Biochemist: The target is a gamma-glutamylcyclotransferase family protein from Synechococcales, and the binder is a nanobody.

Target sequence: MATSFEQIFVYGSLKSGRSAHHLLAGAQRQSDGWLDGVRMGRFEGYPMLWSGDQAIDGEVYRVDPALMAQLDAYEGVPNDYIRLQRQLRDGRQVWVYMHPSAGL

Starting nanobody: QVQLVESGGGLVQAGGSLRLSCAASGSISSINSMGWYRQAPGKQRELVAVITSTGKTGYADSVEGRSTISSDNAKNTVYLQLSSLKPEDTAVYYCNALLVGSENPNEYTSYWGQGTQVTVSS

Co-folded model of the target and the binder:
């Protein structure tokens, strides 16, 4: 039985040692990565990325569709965050939770 | 369709304050969030602040602690209060209304105001 996997890049509460990391239990951590073309800000006091001219490091995880749906619900998609496909500095394609304005 | 009318820009001395206003009209019930962007000469346009239809707020780190975004739902108006202004805050400030697609959460539509100039003198 084949399961389709995607990769997500996390930079806030889902990171290891942070408040929501338990949602990634069972997900395989990949090599960390760098995301360019962003800027850090705050949304309700939590880190949130927008478009910009900075770079940020983060963690990458393999997720199946069921976990992706749980993460979308946790991130309040689409009212709070949206999920955008981005290319990391090393060329990997990943999903990133960002504010909808980040796609402008 | 959504129409946005900005006001409140002008010339202010460093350390001063301004309040920008953006009145929305038209199909406003579908707006997910409203916000303010700015663009200084020779720079890319950047987010300043955002407020969602449920009142959640976000700020760029460059203005955190010096700005407050708020809304008056009875007037369909969003305000940006800027304080402790610095010359690097000089820019055209644009109001934005963002609608996120109900069937595709990764799809969105933006409406923009015409912009209002804020100039901070030293």
């Amino acid at each position: 039985m084949a399961t389709s996997f995607e990769q997500i890049f996390v930079y806030g509460s889902l990171k290891s040692g942070r408040s929501a990391h338990h949602l990634l239990a069972g997900a395989q951590r990949q090599s960390d990565g760098w995301l360019d073309g962003v800027r850090m800000g705050r949304f309700e006091g939590y880190p949130m990325l927008w478009s910009g001219d900075q770079a940020i490091d983060g963690e990458v995880y393999r997720v199946d569709p069921a976990l992706m749906a749980q993460l979308d619900a946790y991130e309040g998609v689409p009212n709070d965050y949206i999920r955008l496909q981005r290319q990391l500095r090393d060329g990997r394609q990943v999903w990133v939770y960002m504010h909808p304005s980040a796609g402008l | 369709q959504v129409q946005l009318v900005e006001s409140g820009g002008g010339l202010v001395q460093a350390g001063g304050s301004l309040r920008l206003s953006c009145a929305a009209s038209g199909s406003i019930s579908s707006i997910n969030s409203m916000g303010w962007y700015r663009q200084a000469p020779g720079k890319q346009r950047e987010l300043v602040a955002v407020i969602t239809s449920t009142g959640k707020t976000g700020y760029a780190d460059s203005v955190e602690g010096r700005s407050t975004i708020s809304s008056d739902n009875a007037k369909n108006t969003v305000y940006l209060q800027l304080s402790s202004l610095k010359p690097e805050d000089t820019a055209v400030y644009y109001c934005n209304a963002l609608l996120v697609g109900s069937e595709n959460p990764n799809e969105y539509t933006s409406y923009w105001g015409q912009g209002t100039q804020v100039t901070v003198s030293s």

Where is the site?

Structural biologist: It spans the target's strand R39 to F43, nearby E44 and W50, the loop around P78, and H99 to L104. All structures and outcomes here are computed predictions, with no binding measured. Numbering is sequential along each chain, not an antibody scheme, and residues are the nanobody's unless I assign them to the target.

Biochemist: What happens with G58→Q in CDR2 and Y108→D in CDR3?

Structural biologist: Predicted affinity decreases sharply. G58 sits close to target R42, F43 and W50, while Y108 rests against target I82 and hydrogen-bonds to the backbone of target G103 and L104. The variant cannot be placed reliably, so crowding at 58 and loss of the ring are both possible causes.

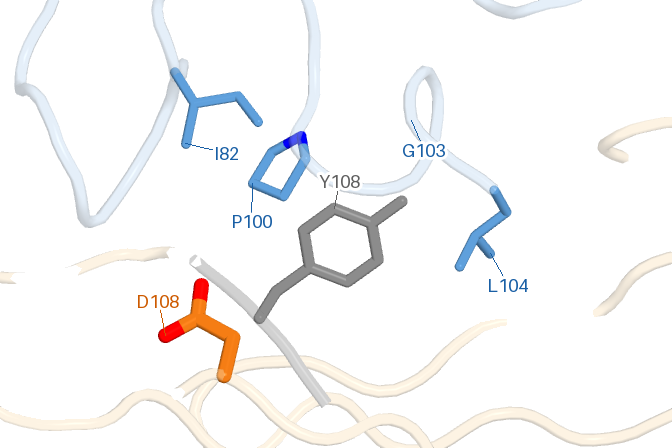
Y108→D is overlaid on the earlier pose, with the old side chain gray, the new one orange, and target I82, G103 and L104 blue. Only one of the repeated predictions is pictured each time, with dashes for its possible hydrogen bonds; the text follows the consensus of the predictions, so the two can differ.

Biochemist: Back on the starting design, what about L98→G and P105→V in CDR3?

Structural biologist: Predicted affinity is about the same. Position 98 loses its contact with target P100, valine replaces proline against target P78, and Y108 gains contact with target S101. The leucine seems dispensable here, but neither change is kept.

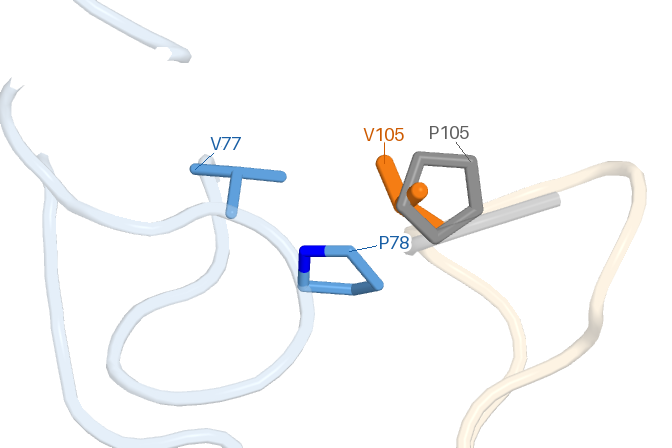
P105→V is shown beside target V77 and P78.

Biochemist: And S33→L in CDR1 with P105→K?

Structural biologist: This step is predicted to impair binding. S33 has no consistent partner, P105 lies against target P78, and the variant's placement is uncertain. The contacts do not explain the loss.

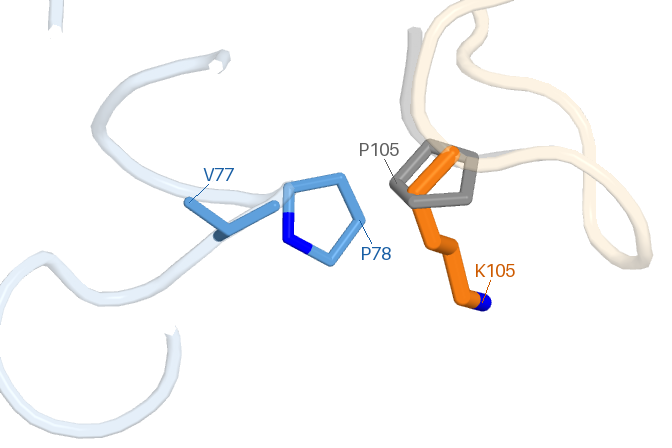
P105→K appears with target V77 and P78.

Biochemist: What do N106→F and Y108→H do in CDR3?

Structural biologist: They leave predicted binding essentially unchanged. N106 only grazes the target, whereas phenylalanine settles against target V77 and R83. Histidine gives up the tyrosine's packing and hydrogen bonds, just brushing target I82 and P100. Gain and loss may cancel.

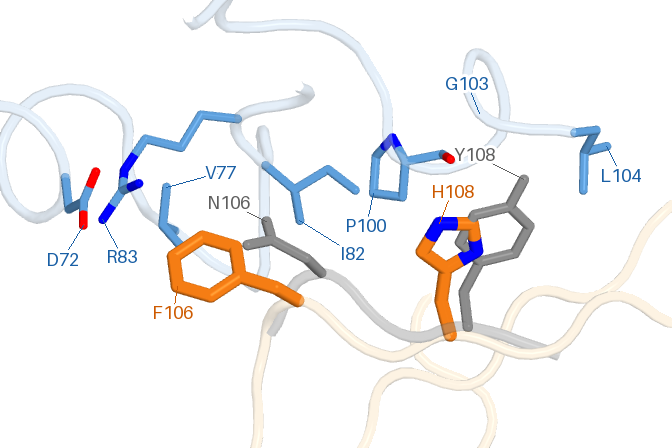
N106→F and Y108→H are drawn among target V77, I82, R83 and P100.

Biochemist: How about K56→Y and T57→M in CDR2?

Structural biologist: The pair is far inferior by the score. K56 lies along target F43 and E44 and forms a salt bridge with target D80, while the T57 backbone hydrogen-bonds to target E44. No dependable pose emerges afterward. Tyrosine cannot supply the positive charge, a plausible cause, though methionine may contribute.

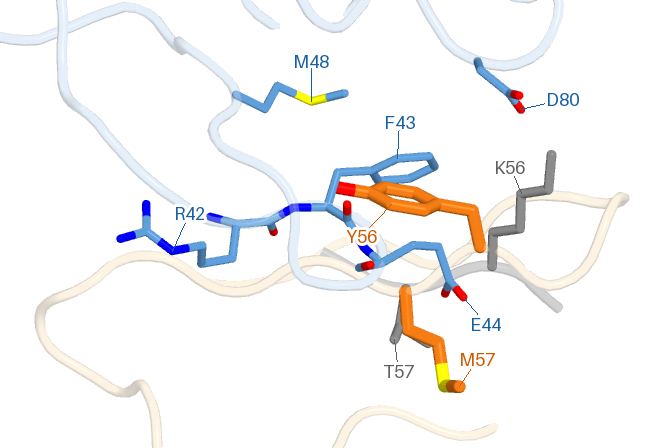
K56→Y and T57→M are overlaid on the earlier pose near target F43, E44 and D80.

Biochemist: What if Y59→S in CDR2 accompanies P105→K?

Structural biologist: Predicted affinity holds roughly steady. Serine keeps the main-chain hydrogen bond to target R42, which needs no particular side chain, and lysine still contacts target P78. Since lysine is tolerated here, S33→L becomes the likelier cause of the earlier loss.

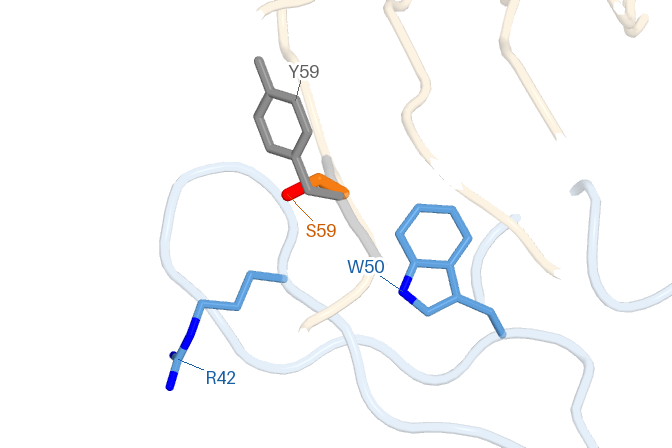
Y59→S is shown with target R42 and W50.

Biochemist: And L98→F with Y108→P?

Structural biologist: The result is about level by the score. Phenylalanine extends the contact at 98 from target P100 to target S101 and L104. Proline loses the tyrosine's hydrogen bonds and scarcely reaches target P100, and P105 leaves target P78. The added packing may offset those losses.

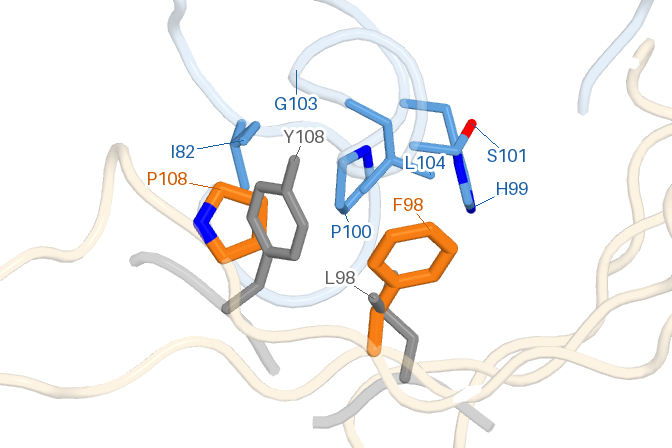
L98→F and Y108→P appear among target I82, P100, S101 and L104.

Biochemist: What about V50→N and Y59→D, both in CDR2?

Structural biologist: They are predicted to impair binding severely. V50 nestles against target F43 and H99, and Y59 pairs with the backbone of target R42. The variant has no trustworthy pose. A polar amide may suit that aromatic patch poorly, but the new charge at 59 could also matter.

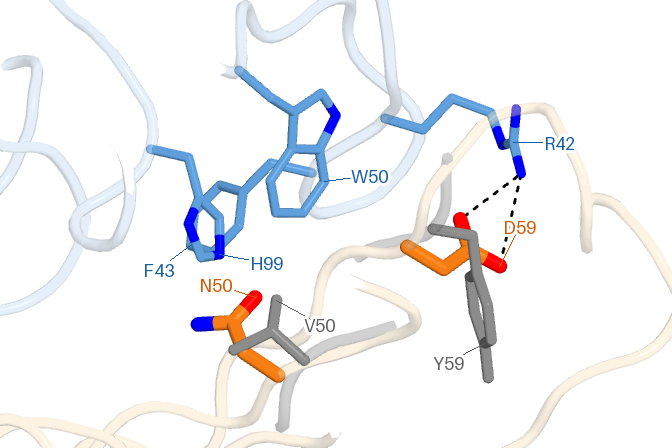
V50→N and Y59→D are drawn with target R42, F43, W50 and H99.

Biochemist: How do G58→M and Y108→L fare?

Structural biologist: Predicted affinity decreases greatly. Glycine's close approach to the target strand and tyrosine's bonds to target G103 and L104 give way to an uncertain placement. Because 108 has accepted histidine and proline, I suspect there is little room for a side chain at 58.

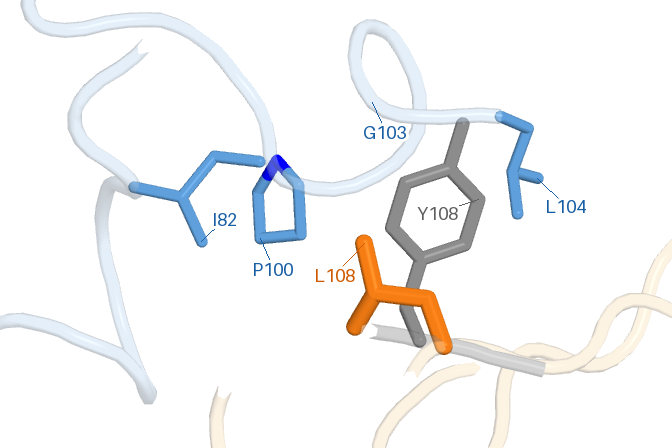
Y108→L is shown near target I82, P100, G103 and L104.

Biochemist: And L98→T with V100→M in CDR3?

Structural biologist: Predicted binding is much the same. Threonine loosens the contact with target P100, while methionine keeps valine's contact with target P78 and also reaches target P100, perhaps compensating. The starting design remains the best design so far.

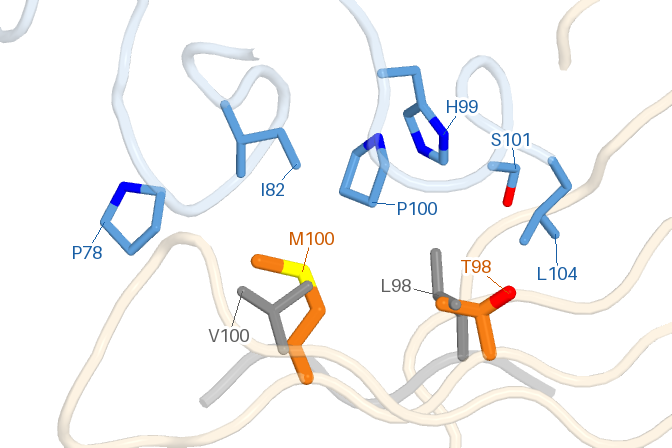
L98→T and V100→M appear beside target P78, P100, S101 and L104.

Biochemist: What comes of Y59→H with S110→A in CDR3?

Structural biologist: This step is predicted to improve binding, and both changes are carried forward. Histidine keeps the backbone bond to target R42 and also leans against that residue. Alanine contacts target L104 as serine does, and L98 gains target S101. A methyl group may suit the target's leucine better than a hydroxyl does, but neither change can be credited alone.

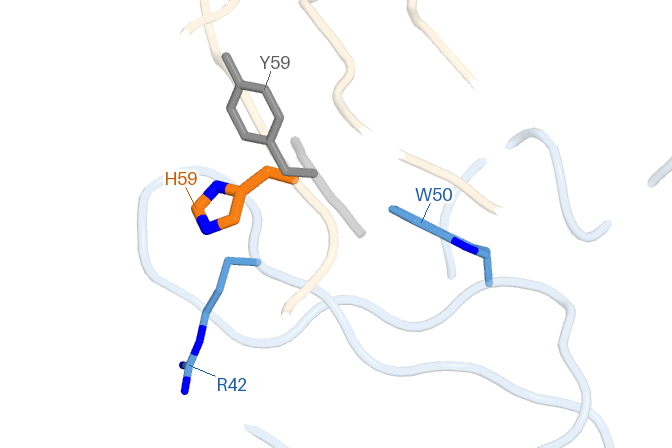
Y59→H is drawn beside target R42 and W50.

Biochemist: From that design, what about T57→Q and G58→E?

Structural biologist: Predicted affinity decreases steeply. Beforehand, the T57 backbone bonds to target E44 and G58 skims target R42 and F43; afterward, the pose is unresolved. Another large loss involving G58 supports the idea that this stretch needs glycine to lie close to the target.

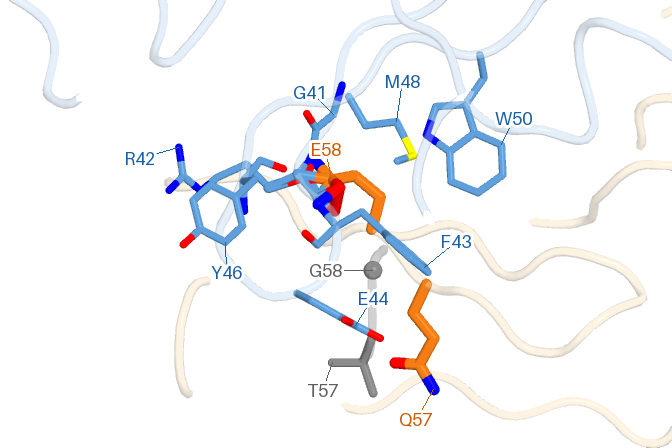
T57→Q and G58→E are shown among target R42, F43, E44 and W50.

Biochemist: And N32→L in CDR1 with K56→Y?

Structural biologist: That is far inferior by the score to the best design so far. N32 hydrogen-bonds to the backbone of target N79, and K56 pairs with target D80. The variant cannot be positioned with confidence, but leucine has no side-chain hydrogen-bonding group and tyrosine no positive charge, so both interactions are probably lost.

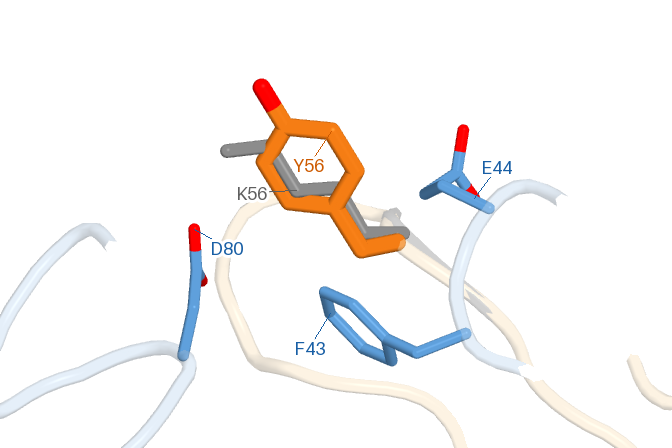
K56→Y is overlaid on the earlier pose beside target F43, E44 and D80.

Biochemist: What about smaller residues there, N32→S and K56→G?

Structural biologist: These are also predicted to impair binding heavily. No reliable pose shows what becomes of the contacts with target N79 and D80. Since large and small replacements fare alike, missing interactions seem a likelier reason than crowding. K56 is the common factor in three large losses, though it never changes alone.

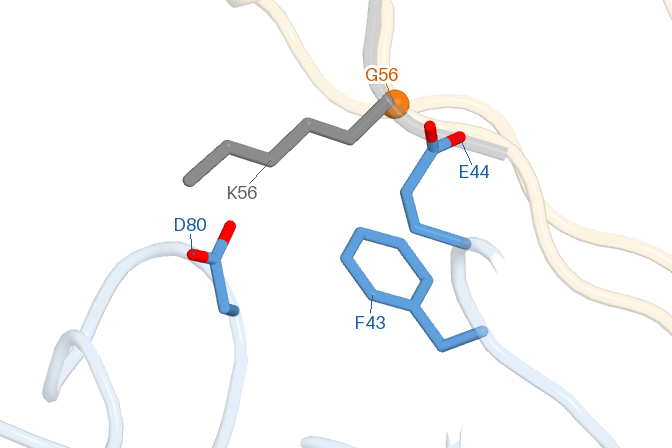
K56→G appears with target F43, E44 and D80.

Biochemist: How does T52→Y in CDR2 do with L98→Y?

Structural biologist: Predicted affinity decreases. Tyrosine at 52 keeps threonine's contact with target F43, reaches target N79 and D80, and hydrogen-bonds to the latter's backbone. However, position 98 trades target P100 for target L104, and V50 loses target H99. The larger rings may disturb the existing fit despite adding contacts.

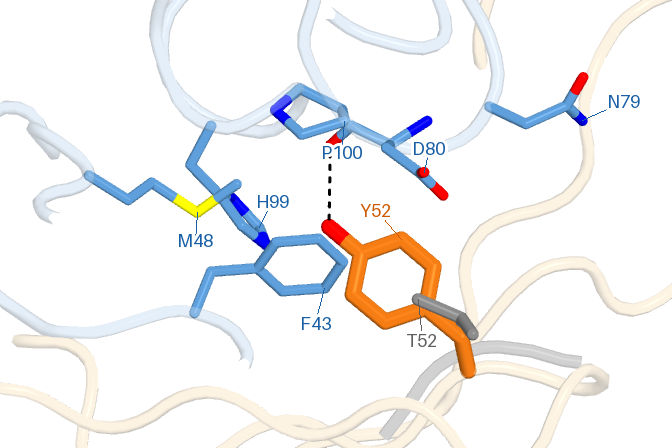
T52→Y is drawn among target F43, N79, D80 and H99.

Biochemist: What happens with P105→G and Y108→T?

Structural biologist: Predicted affinity increases, making this the best design so far. In the preceding best, Y108 bonds to the backbone of target P78 and contacts target I82 and P100; threonine instead sits against target L104. Glycine leaves target P78 and only grazes target I82. Framework A60 gains target W50, while N32 loses its bond to target N79. These mixed shifts do not clearly explain the gain.

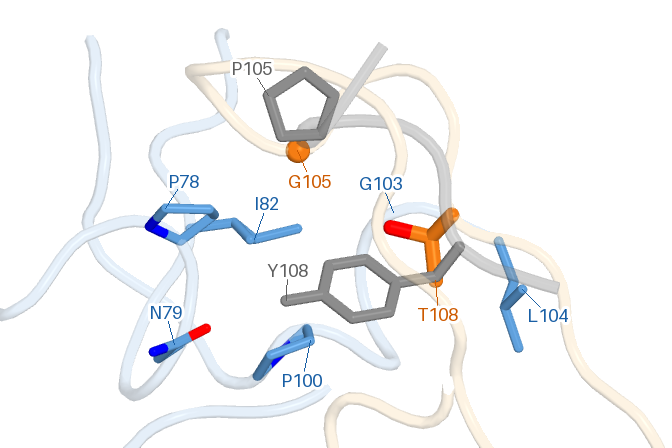
P105→G and Y108→T are shown with target P78, I82, P100 and L104.

Biochemist: Building on that, what about L98→F and T108→R?

Structural biologist: The pair is predicted to impair binding greatly. Phenylalanine adds target L104 to the leucine's contacts, and arginine adds target I82 and bonds to the backbone of target P100 and A102. Yet A110 loses target L104, and framework L47 loses target H99. With L98→F tolerated earlier beside proline, arginine or the combined bulk may be responsible.

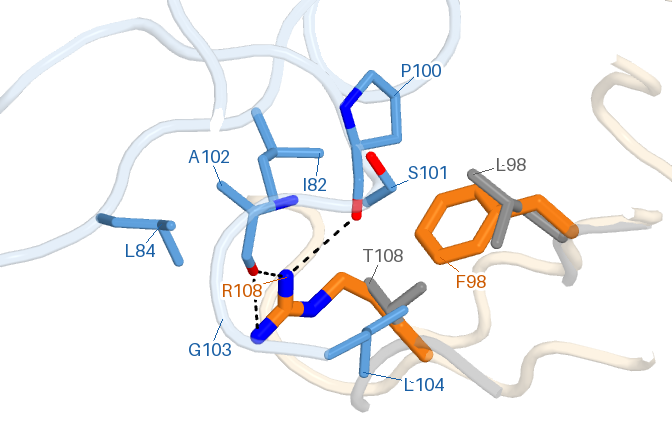
L98→F and T108→R appear among target I82, P100, A102 and L104.

Biochemist: And G105→P with T108→H?

Structural biologist: This step is superior by the score, and both changes are kept. Proline again rests on target P78. Position 108 leaves target L104, with histidine bonding to the backbone of target P78 and lying against target P100. N32 regains its bond to target N79, although L47 loses target H99. Histidine makes little contact in the earlier variant with N106→F, so its fit seems to depend on its surroundings.

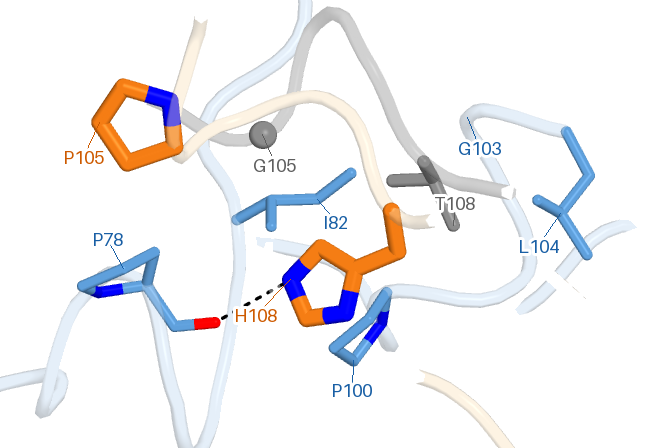
G105→P and T108→H are drawn beside target P78, P100 and L104.

Biochemist: Which design is best overall?

Structural biologist: That one, which is far superior to the start by the score and has a confidently predicted interface. Its net changes are Y59→H, Y108→H and S110→A.

Final nanobody: QVQLVESGGGLVQAGGSLRLSCAASGSISSINSMGWYRQAPGKQRELVAVITSTGKTGHADSVEGRSTISSDNAKNTVYLQLSSLKPEDTAVYYCNALLVGSENPNEHTAYWGQGTQVTVSS

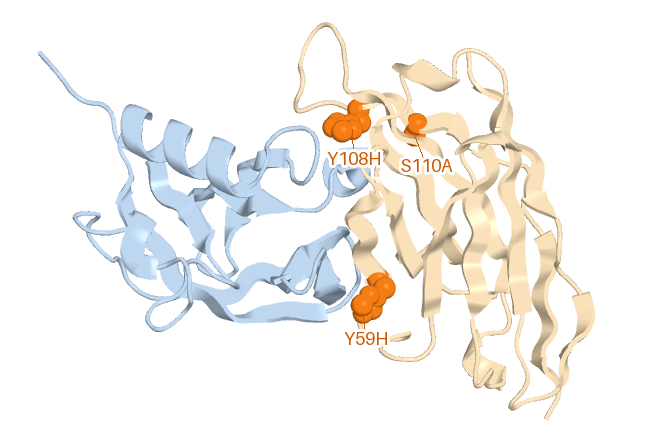
The whole complex shows the target in pale blue and the nanobody in pale orange, with Y59→H, Y108→H and S110→A as orange spheres.

Biochemist: So what does this target want from a binder?

Structural biologist: The predictions favor a CDR2 lying close along the target strand, with backbone hydrogen bonds from 57 and 59, glycine at 58, and histidine at 59 against target R42. They favor a positive lysine at 56 facing target D80, compact V50 and T52 by target H99 and F43, and an amide at 32 for target N79. In the framework, E46 forms a salt bridge with target R39, L47 covers target W50, and Y37 hydrogen-bonds to target S101.

CDR3 is more tolerant. Its preferred combination sets nonpolar L98, V100, P105 and A110 against target P78, P100 and L104, with histidine at 108 supplying both packing and a hydrogen bond. Because the changes come in pairs, individual roles remain inferences, but the predictions argue against adding a side chain at 58, removing the charge at 56, placing leucine at 33, combining a polar 50 with an acidic 59, or pairing an aromatic 98 with tyrosine at 52 or arginine at 108.